# Nanobody changes against a DUF3846 domain-containing protein

Target, a DUF3846 domain-containing protein from Lentisphaerota: MRGIKINPADRTITEVDVPNPNKSLQGLYDLIGCDLVQLVELDRGIILCCDEEGKLKPVTGAFTFFGNEELVIAGNAVILGGDASRFGKLHENIASFDMIVQWVAPEDVPEPKITLIPLAEERI

Starting nanobody: QVQLVESGGGLVQAGGSLRLSCAASGSTISNFIAGWYRQAPGKERELVAAIDGDGSYTYYADSVKGRFTISRDNAKNTVYLQMNSLKPEDTAVYYCAALDLATFRTYWGQGTQVTVSS

In silico complex, binder last:
């Protein structure tokens, strides 16, 4: 299935073939380098697949998108078509993504937002 | 529908300068992201520079930083690439591109040849 891989460590954006992502996420795991994939809808029919735990690991590269800079992705990502229920071919030109991807230095990546509940509230 | 036409290419000696223009017609591109790509013989097309609608966001490939400047004149519906300190490795066909974020559609020009001689 045609998709696009974003590699922020190398600052590259490339076309990739994702092996049957509707039957197995293993192709996405291998391309991204993760075992838990987060799905983000960038636009109608355009799905970003990224490492849900990417900010919890050593960050070697990161990126964001023009017009959505609050969304910072740590690590590799894959873009496919379709929606969260079913992936499809990505039809958009790679240039549409080249022009909106903004590289973020690892030191500029926001810390993950973790809400801590005081232990007193969790007492027996 | 958007049509993009590049101009300003040609033959120049190393160390020289050129200014490319990309005139848009059919619709305004003032809120599109605009960019310049280049493709040398036997190489893949690469993004050289990009600029957003109001010019607040710009991107440059590392190979051209400090030498090339992208700009736009929205009143003329035109995008520019000022190329200074040109090198033989800048020799390529240069393409204008414009991305409509509302439709996620990219429009392309036909390209203009830039040749830098030693």
């Amino acid at each position: 299935m045609r998709g696009i891989k974003i590699n922020p460590a190398d600052r590259t954006i490339t076309e990739v073939d994702v092996p049957n992502p509707n039957k197995s996420l293993q192709g996405l795991y291998d391309l991204i380098g993760c075992d838990l994939v987060q799905l983000v809808e960038l636009d109608r029919g355009i799905i970003l697949c990224c490492d849900e735990e990417g900010k919890l690991k050593p960050v070697t590269g990161a990126f964001t998108f023009f017009g959505n800079e609050e969304l910072v992705i740590a690590g590799n990502a894959v873009i496919l078509g379709g929606d969260a229920s079913r992936f499809g071919k990505l039809h958009e030109n790679i240039a549409s993504f080249d022009m909106i991807v903004q590289w973020v230095a690892p030191e500029d990546v926001p810390e993950p937002k973790i809400t801590l509940i005081p232990l007193a509230e969790e007492r027996i | 529908q958007v049509q993009l036409v590049e101009s300003g290419g040609g033959l120049v000696q190393a160390g020289g300068s050129l200014r490319l223009s990309c005139a848009a017609s059919g619709s305004t591109i003032s809120n599109f992201i605009a960019g310049w790509y280049r493709q040398a013989p036997g190489k893949e097309r690469e993004l050289v520079a990009a600029i957003d609608g109001d010019g607040s966001y710009t991107y440059y490939a590392d190979s051209v930083k400090g030498r090339f400047t992208i700009s736009r004149d929205n009143a003329k519906n035109t995008v520019y690439l000022q190329m200074n300190s040109l090198k033989p490795e800048d020799t390529a066909v240069y393409y204008c591109a414009a991305l409509d974020l509302a439709t996620f559609r990219t429009y392309w020009g036909q390209g203009t040849q830039v040749t830098v001689s030693s």

The starting site centred on the target's helical stretch A95–I100 and loop residue F66. Binder CDR3 and framework residues covered the helix, with Y37 hydrogen-bonding to target D98, while all three CDRs met target F66.

Numbering is sequential along each chain, not by an antibody scheme, and residues are the binder's unless marked as the target's. Every structure and binding outcome here was computed, and nothing was measured.

## Mutant 1: D52N/Y57K/A102S

In CDR2, D52 and Y57 lay against target F66, with Y57 also reaching target Q102; A102 in CDR3 had no steady partner. Predicted binding was weaker than for the starting baseline. K57 formed a salt bridge with target E69, which apparently did not offset lost packing on target Q102 and the helix.

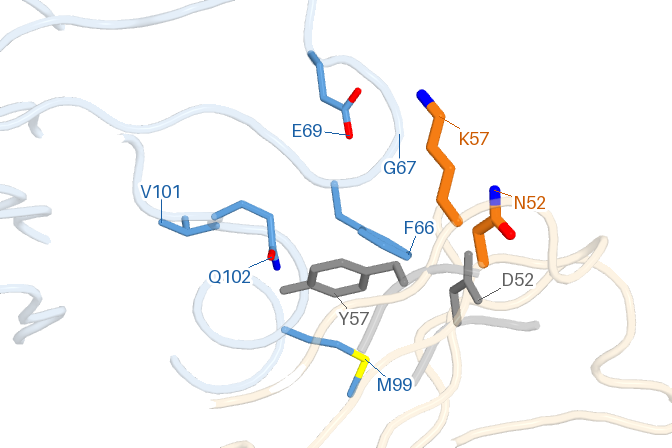
Y57K and D52N near target F66, E69 and Q102, with old side chains gray, new ones orange and target residues blue. These views use one predicted model apiece and draw its polar contacts as dashes; a bond that most other predictions lack is treated as absent in the text.

## Mutant 2: G35N/L101Y/F104P

G35 in CDR1 grazed target M99. In CDR3, L101 met target F66, and F104 nestled among target I46, E92, S96, F97 and I100. The changes were predicted to be strongly deleterious. No reliable pose emerged, possibly because proline could not replace the ring in that largely hydrophobic patch.

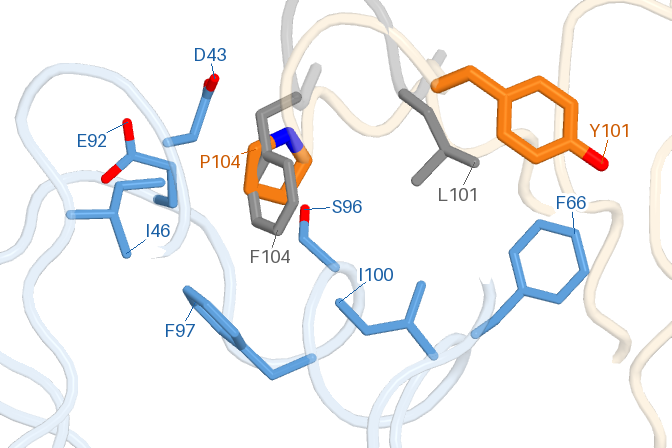
F104P and L101Y overlaid on the baseline pose, near target I46, F66 and F97.

## Mutant 3: A34I/Y57L/F104S

A34 in CDR1 brushed target M99, Y57 touched target F66 and Q102, and F104 occupied the patch around target F97. This mutant was expected to be a much weaker binder. Its placement was uncertain, but small, polar serine would plausibly leave that patch unfilled.

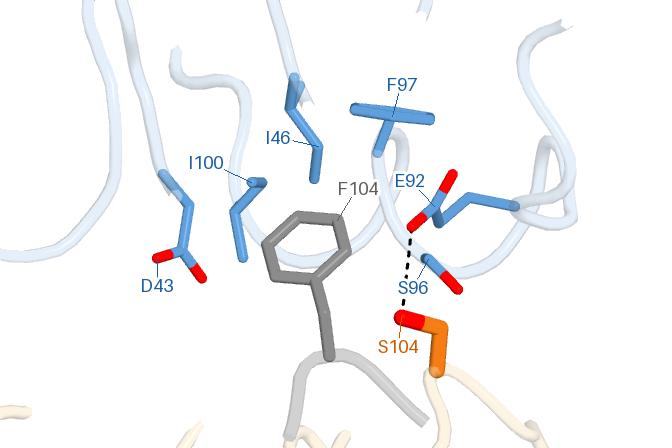
F104S beside target I46, F97 and I100.

## Mutant 4: D52S/Y57R/T106E

D52 and Y57 rested on target F66, while T106 in CDR3 hydrogen-bonded to target S96. The modelled interaction got far weaker. With no dependable pose, the effects of the two new charges and the lost aspartate could not be separated.

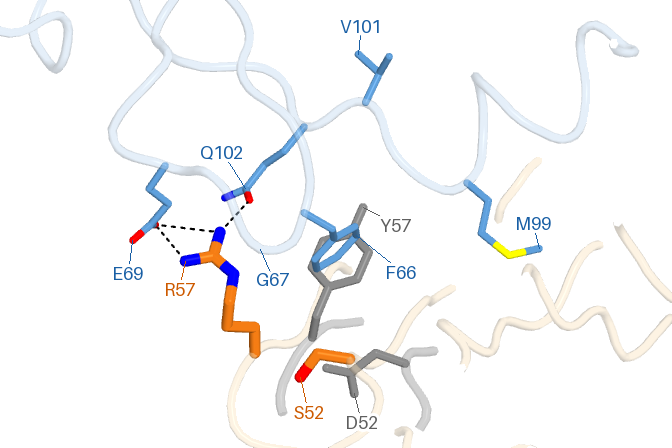
Y57R and D52S near target F66, E69 and Q102.

## Mutant 5: Y57H/L99I/L101F

Y57 and L101 shared target F66, and L99 in CDR3 sat against target S96 and M99. Predicted binding was much weaker, and the complex was poorly defined. Both CDR3 changes preserved hydrophobicity, so altered shape or the loss of Y57 may have mattered.

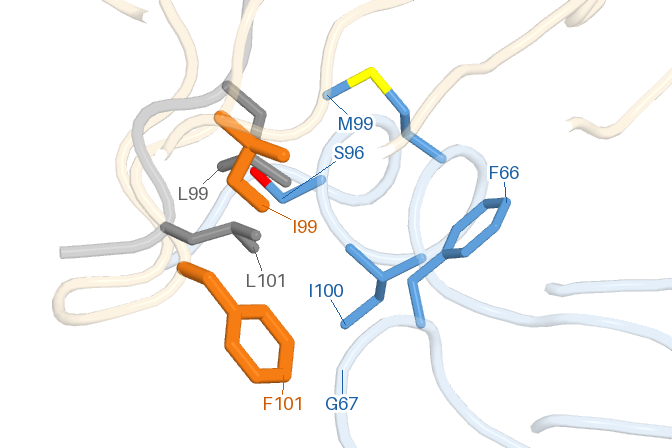
L99I and L101F near target F66, S96 and M99.

## Mutant 6: Y57K/A102S/R105P

Y57 contacted target F66 and Q102, whereas CDR3's A102 and R105 had no lasting contacts. The combination was predicted to be highly deleterious and gave no trustworthy pose. Mutant 1 had shared two of these changes and suffered less, suggesting that proline distorted CDR3.

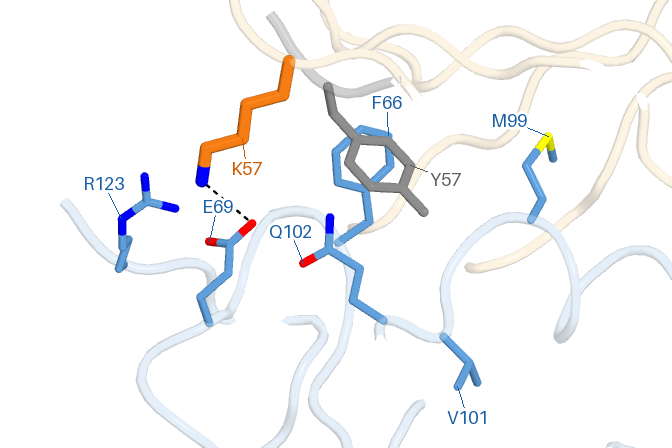
Y57K near target F66, E69 and Q102.

## Mutant 7: D52Y/L99H/F104L

D52 touched target F66, while L99 and F104 covered the target helix around S96. A far weaker binder was predicted. No clear placement emerged; polar histidine and the smaller leucine may have fitted the helix's nonpolar surface poorly.

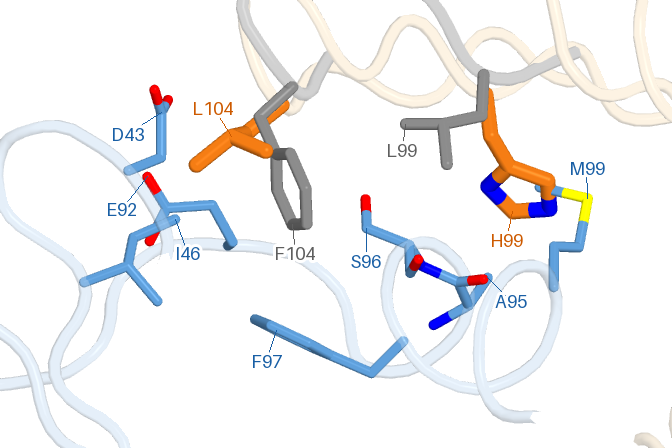
F104L and L99H overlaid on the baseline pose, near target S96, F97 and M99.

## Mutant 8: A50S/D52E/T106Y

A50 in CDR2 skimmed target M99, D52 met target F66, and T106 hydrogen-bonded to target S96. The modelled interaction got weaker. Tyrosine may have crowded the helix, though the pose was too uncertain to tell.

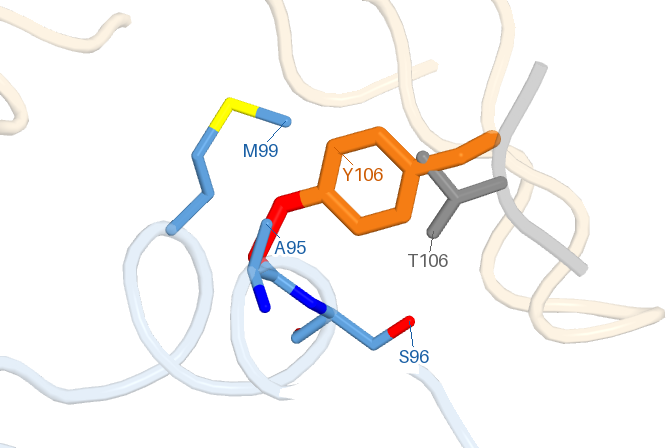
T106Y beside target A95, S96 and M99.

## Mutant 9: I33V/Y57V/T106V

I33 in CDR1 contacted target F66 and M99, Y57 spanned target F66 and Q102, and T106 bonded to target S96. The changes were predicted to be neutral. V33 kept both partners, V57 kept target F66, and V106 traded the hydrogen bond for packing on target A95 and S96. That packing may have balanced D52 and L101 leaving target F66.

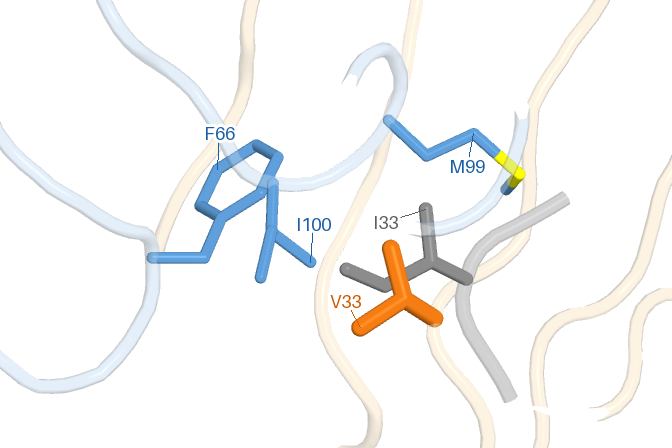
I33V beside target F66, M99 and I100.

## Mutant 10: I33V/Y57L/T106V

The baseline still had I33 and Y57 on target F66 and T106 bonded to target S96. Predicted binding was about the same. Contacts resembled mutant 9's, with V33 also reaching target I100 and V106 target M99. Either aliphatic residue at 57 seemed tolerable in this combination.

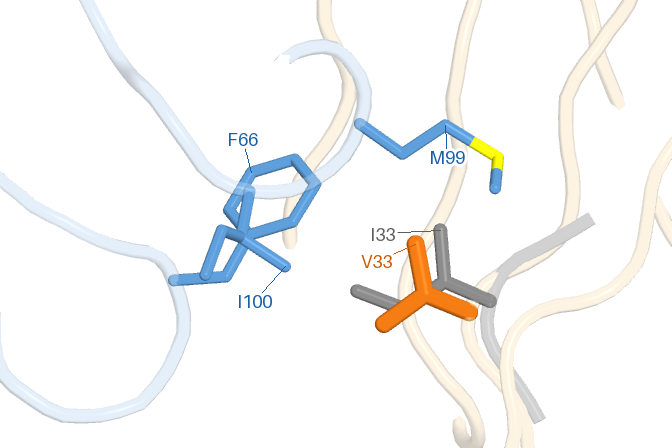
I33V with target F66, M99 and I100.

## Mutant 11: I33V/A34L/Y59R

I33 lay on target F66 and M99, A34 grazed target M99, and Y59 in CDR2 had no steady contact. The modelled interaction got stronger, making this the baseline.

R59 formed a salt bridge with target D98 and hydrogen bonds to the backbone of target D98 and V101. V33 added target I100, L34 remained marginal, and Y57 gained a hydrogen bond to the target M99 backbone. Arginine's reach, charge and multiple donors offered the likeliest explanation, although that change was not isolated.

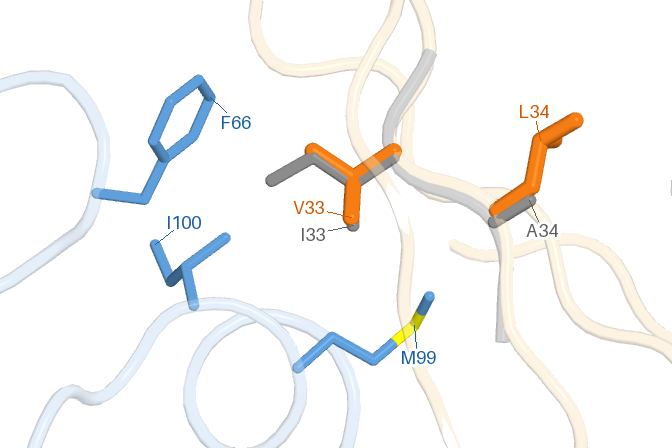
I33V and A34L near target F66, M99 and I100.

## Mutant 12: A50W/L99M/T106V

A50 lightly touched target M99, L99 rested on target S96 and M99, and T106 bonded to target S96. Against the new baseline, predicted binding was far weaker. There was no reliable pose to explain why, though the added bulk may not have fitted this background.

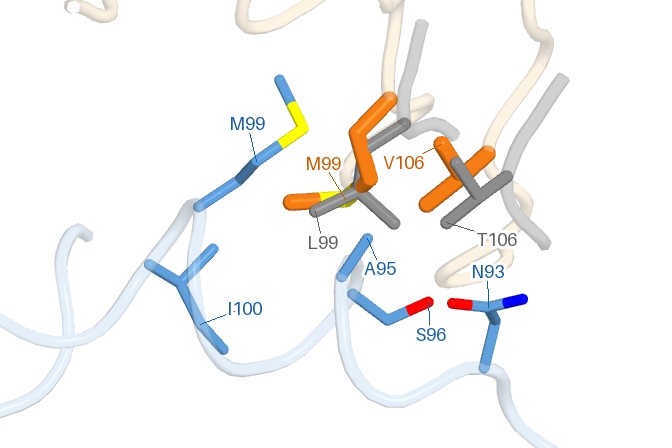
L99M and T106V near target A95, S96 and M99.

## Mutant 13: Y57K/R59Q/L99Y

Y57 contacted target F66, I100, Q102 and the target M99 backbone; R59 paired with target D98; L99 covered target S96 and M99. The set was predicted to be strongly deleterious. K57 paired with target E69 and Y99 added target I100. Q59 made backbone hydrogen bonds but no salt bridge, and Y37 and L47 also lost target D98, suggesting that loosening the hold on this aspartate was costly.

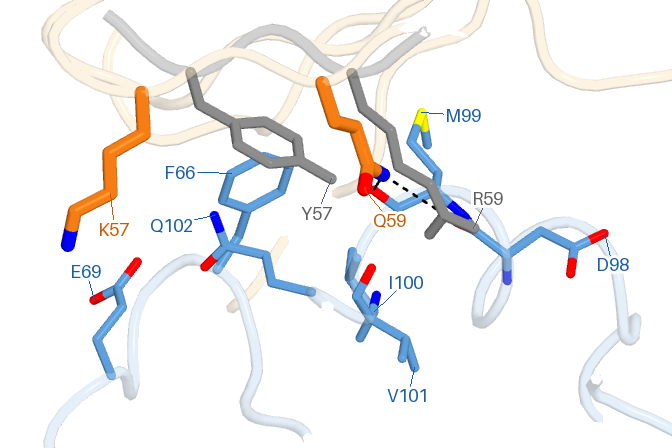
R59Q and Y57K near target F66, E69 and D98.

## Mutant 14: D52Y/Y57M/L101V

All three original residues touched target F66, with Y57 and L101 also meeting target I100. The mutant was expected to be a weaker binder. Y52 gained packing and a backbone hydrogen bond at target M99, but M57 kept only target F66 and V101 lost steady contact. The reduced coverage probably outweighed the gain.

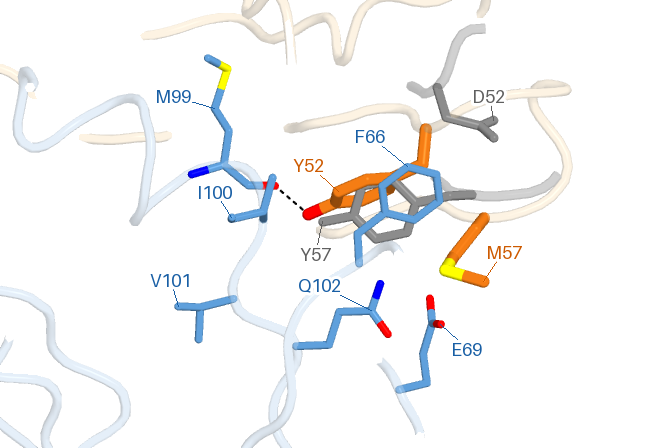
Y57M and D52Y near target F66, M99 and I100.

## Mutant 15: F32Y/A50W/G53P

Neither F32 in CDR1 nor G53 in CDR2 had a steady partner, and A50 only brushed target M99. The changes were predicted to be beneficial and joined the baseline.

W50 spread across target F66, M99, I100 and Q102 and hydrogen-bonded to the target D98 backbone. P53 met target F66, the T58 backbone bonded to target Q102, and Y32 stayed out of contact. The indole's broad face and NH donor seemed to suit this surface. Given mutant 12, however, any benefit apparently depended on the accompanying changes.

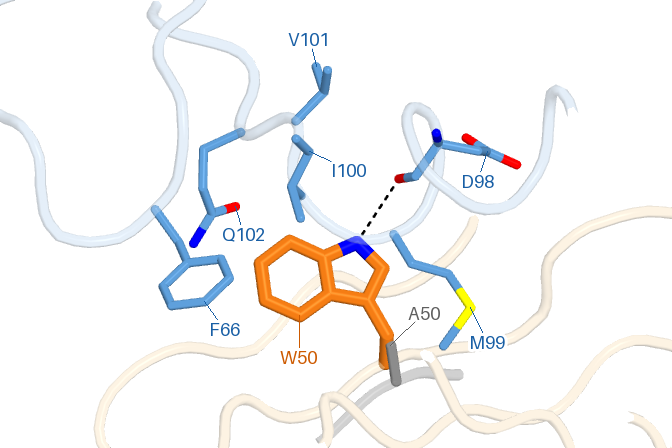
A50W among target F66, D98, M99, I100 and Q102.

## Mutant 16: W50A/R59Y/R105E

W50 spanned target F66 and the helix, R59 engaged target D98, V101 and W103, and R105 grazed target S96. The modelled interaction got much weaker. A50 scarcely reached target M99, Y59 kept only target W103, and E105 had no steady partner. Losing both the indole packing and the salt bridge was the likely cause.

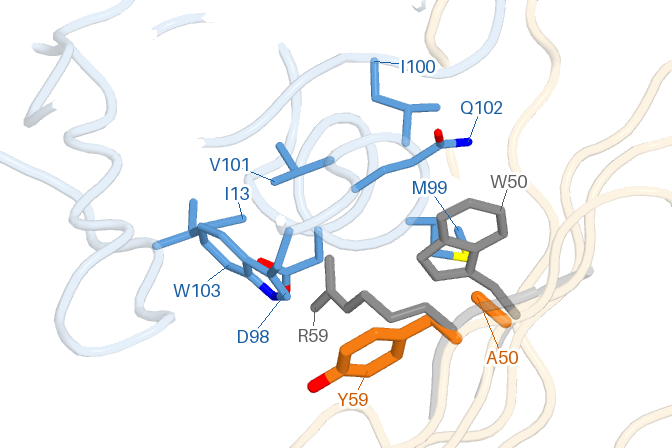
W50A and R59Y near target D98, M99 and W103.

## Mutant 17: D54S/L99M/T106V

D54 in CDR2 had no steady contact, L99 lay on target S96 and M99, and T106 hydrogen-bonded to target S96. Predicted binding was stronger, and all three changes were kept.

Binder M99 retained leucine's partners, V106 packed against target A95 and S96, and S54 remained free. These contacts did not clearly explain the gain, though removing a negative charge may have helped against an acidic target. L99M/T106V had also accompanied W50 in mutant 12, so positions 32, 53 and 54 apparently supplied important context.

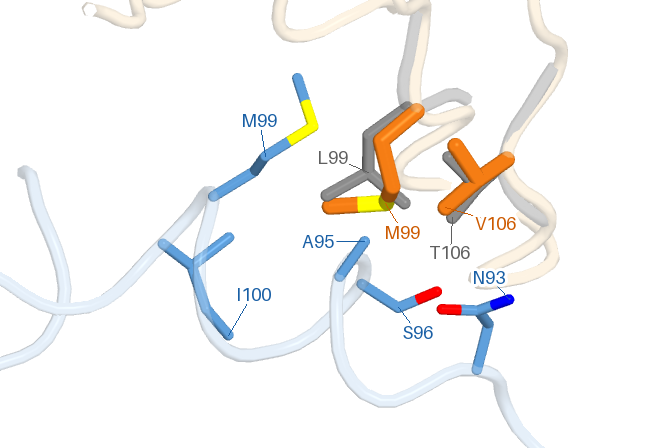
L99M and T106V beside target A95, S96 and M99.

## The final design and what the target wants

Mutant 17 was the best overall, carrying F32Y/I33V/A34L/A50W/G53P/D54S/Y59R/L99M/T106V. Its interface was confidently modelled, and predicted binding was far stronger than at the start.

Final nanobody: QVQLVESGGGLVQAGGSLRLSCAASGSTISNYVLGWYRQAPGKERELVAWIDPSGSYTRYADSVKGRFTISRDNAKNTVYLQMNSLKPEDTAVYYCAAMDLATFRVYWGQGTQVTVSS

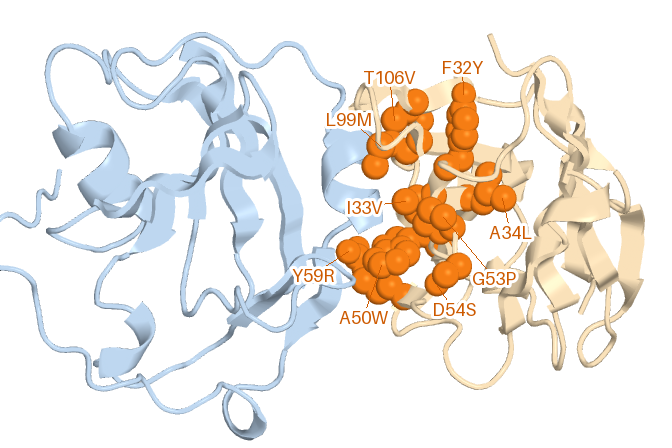
The final complex, with the target pale blue, the binder pale orange and side chains differing from the start as orange spheres.

The predictions favor hydrophobic coverage of target F66, M99 and I100, bordered by polar contacts to target D98. Binder W50 supplies a broad aromatic face, supported around target F66 by V33, P53, Y57 and L101. Position 59 favors a long, positive hydrogen-bond donor, arginine, which joins Y37 at target D98. In CDR3, they favor phenylalanine at 104 against target I46, F97 and I100, with moderate-sized nonpolar residues at 99 and 106 along the helix.

They disfavor combinations that replace F104, remove R59, put proline at 104 or 105, or place a positive charge at 57, even when it pairs with target E69. All changes came in groups, so these preferences are inferences, and a bulky residue such as W50 is best judged together with its surrounding loops.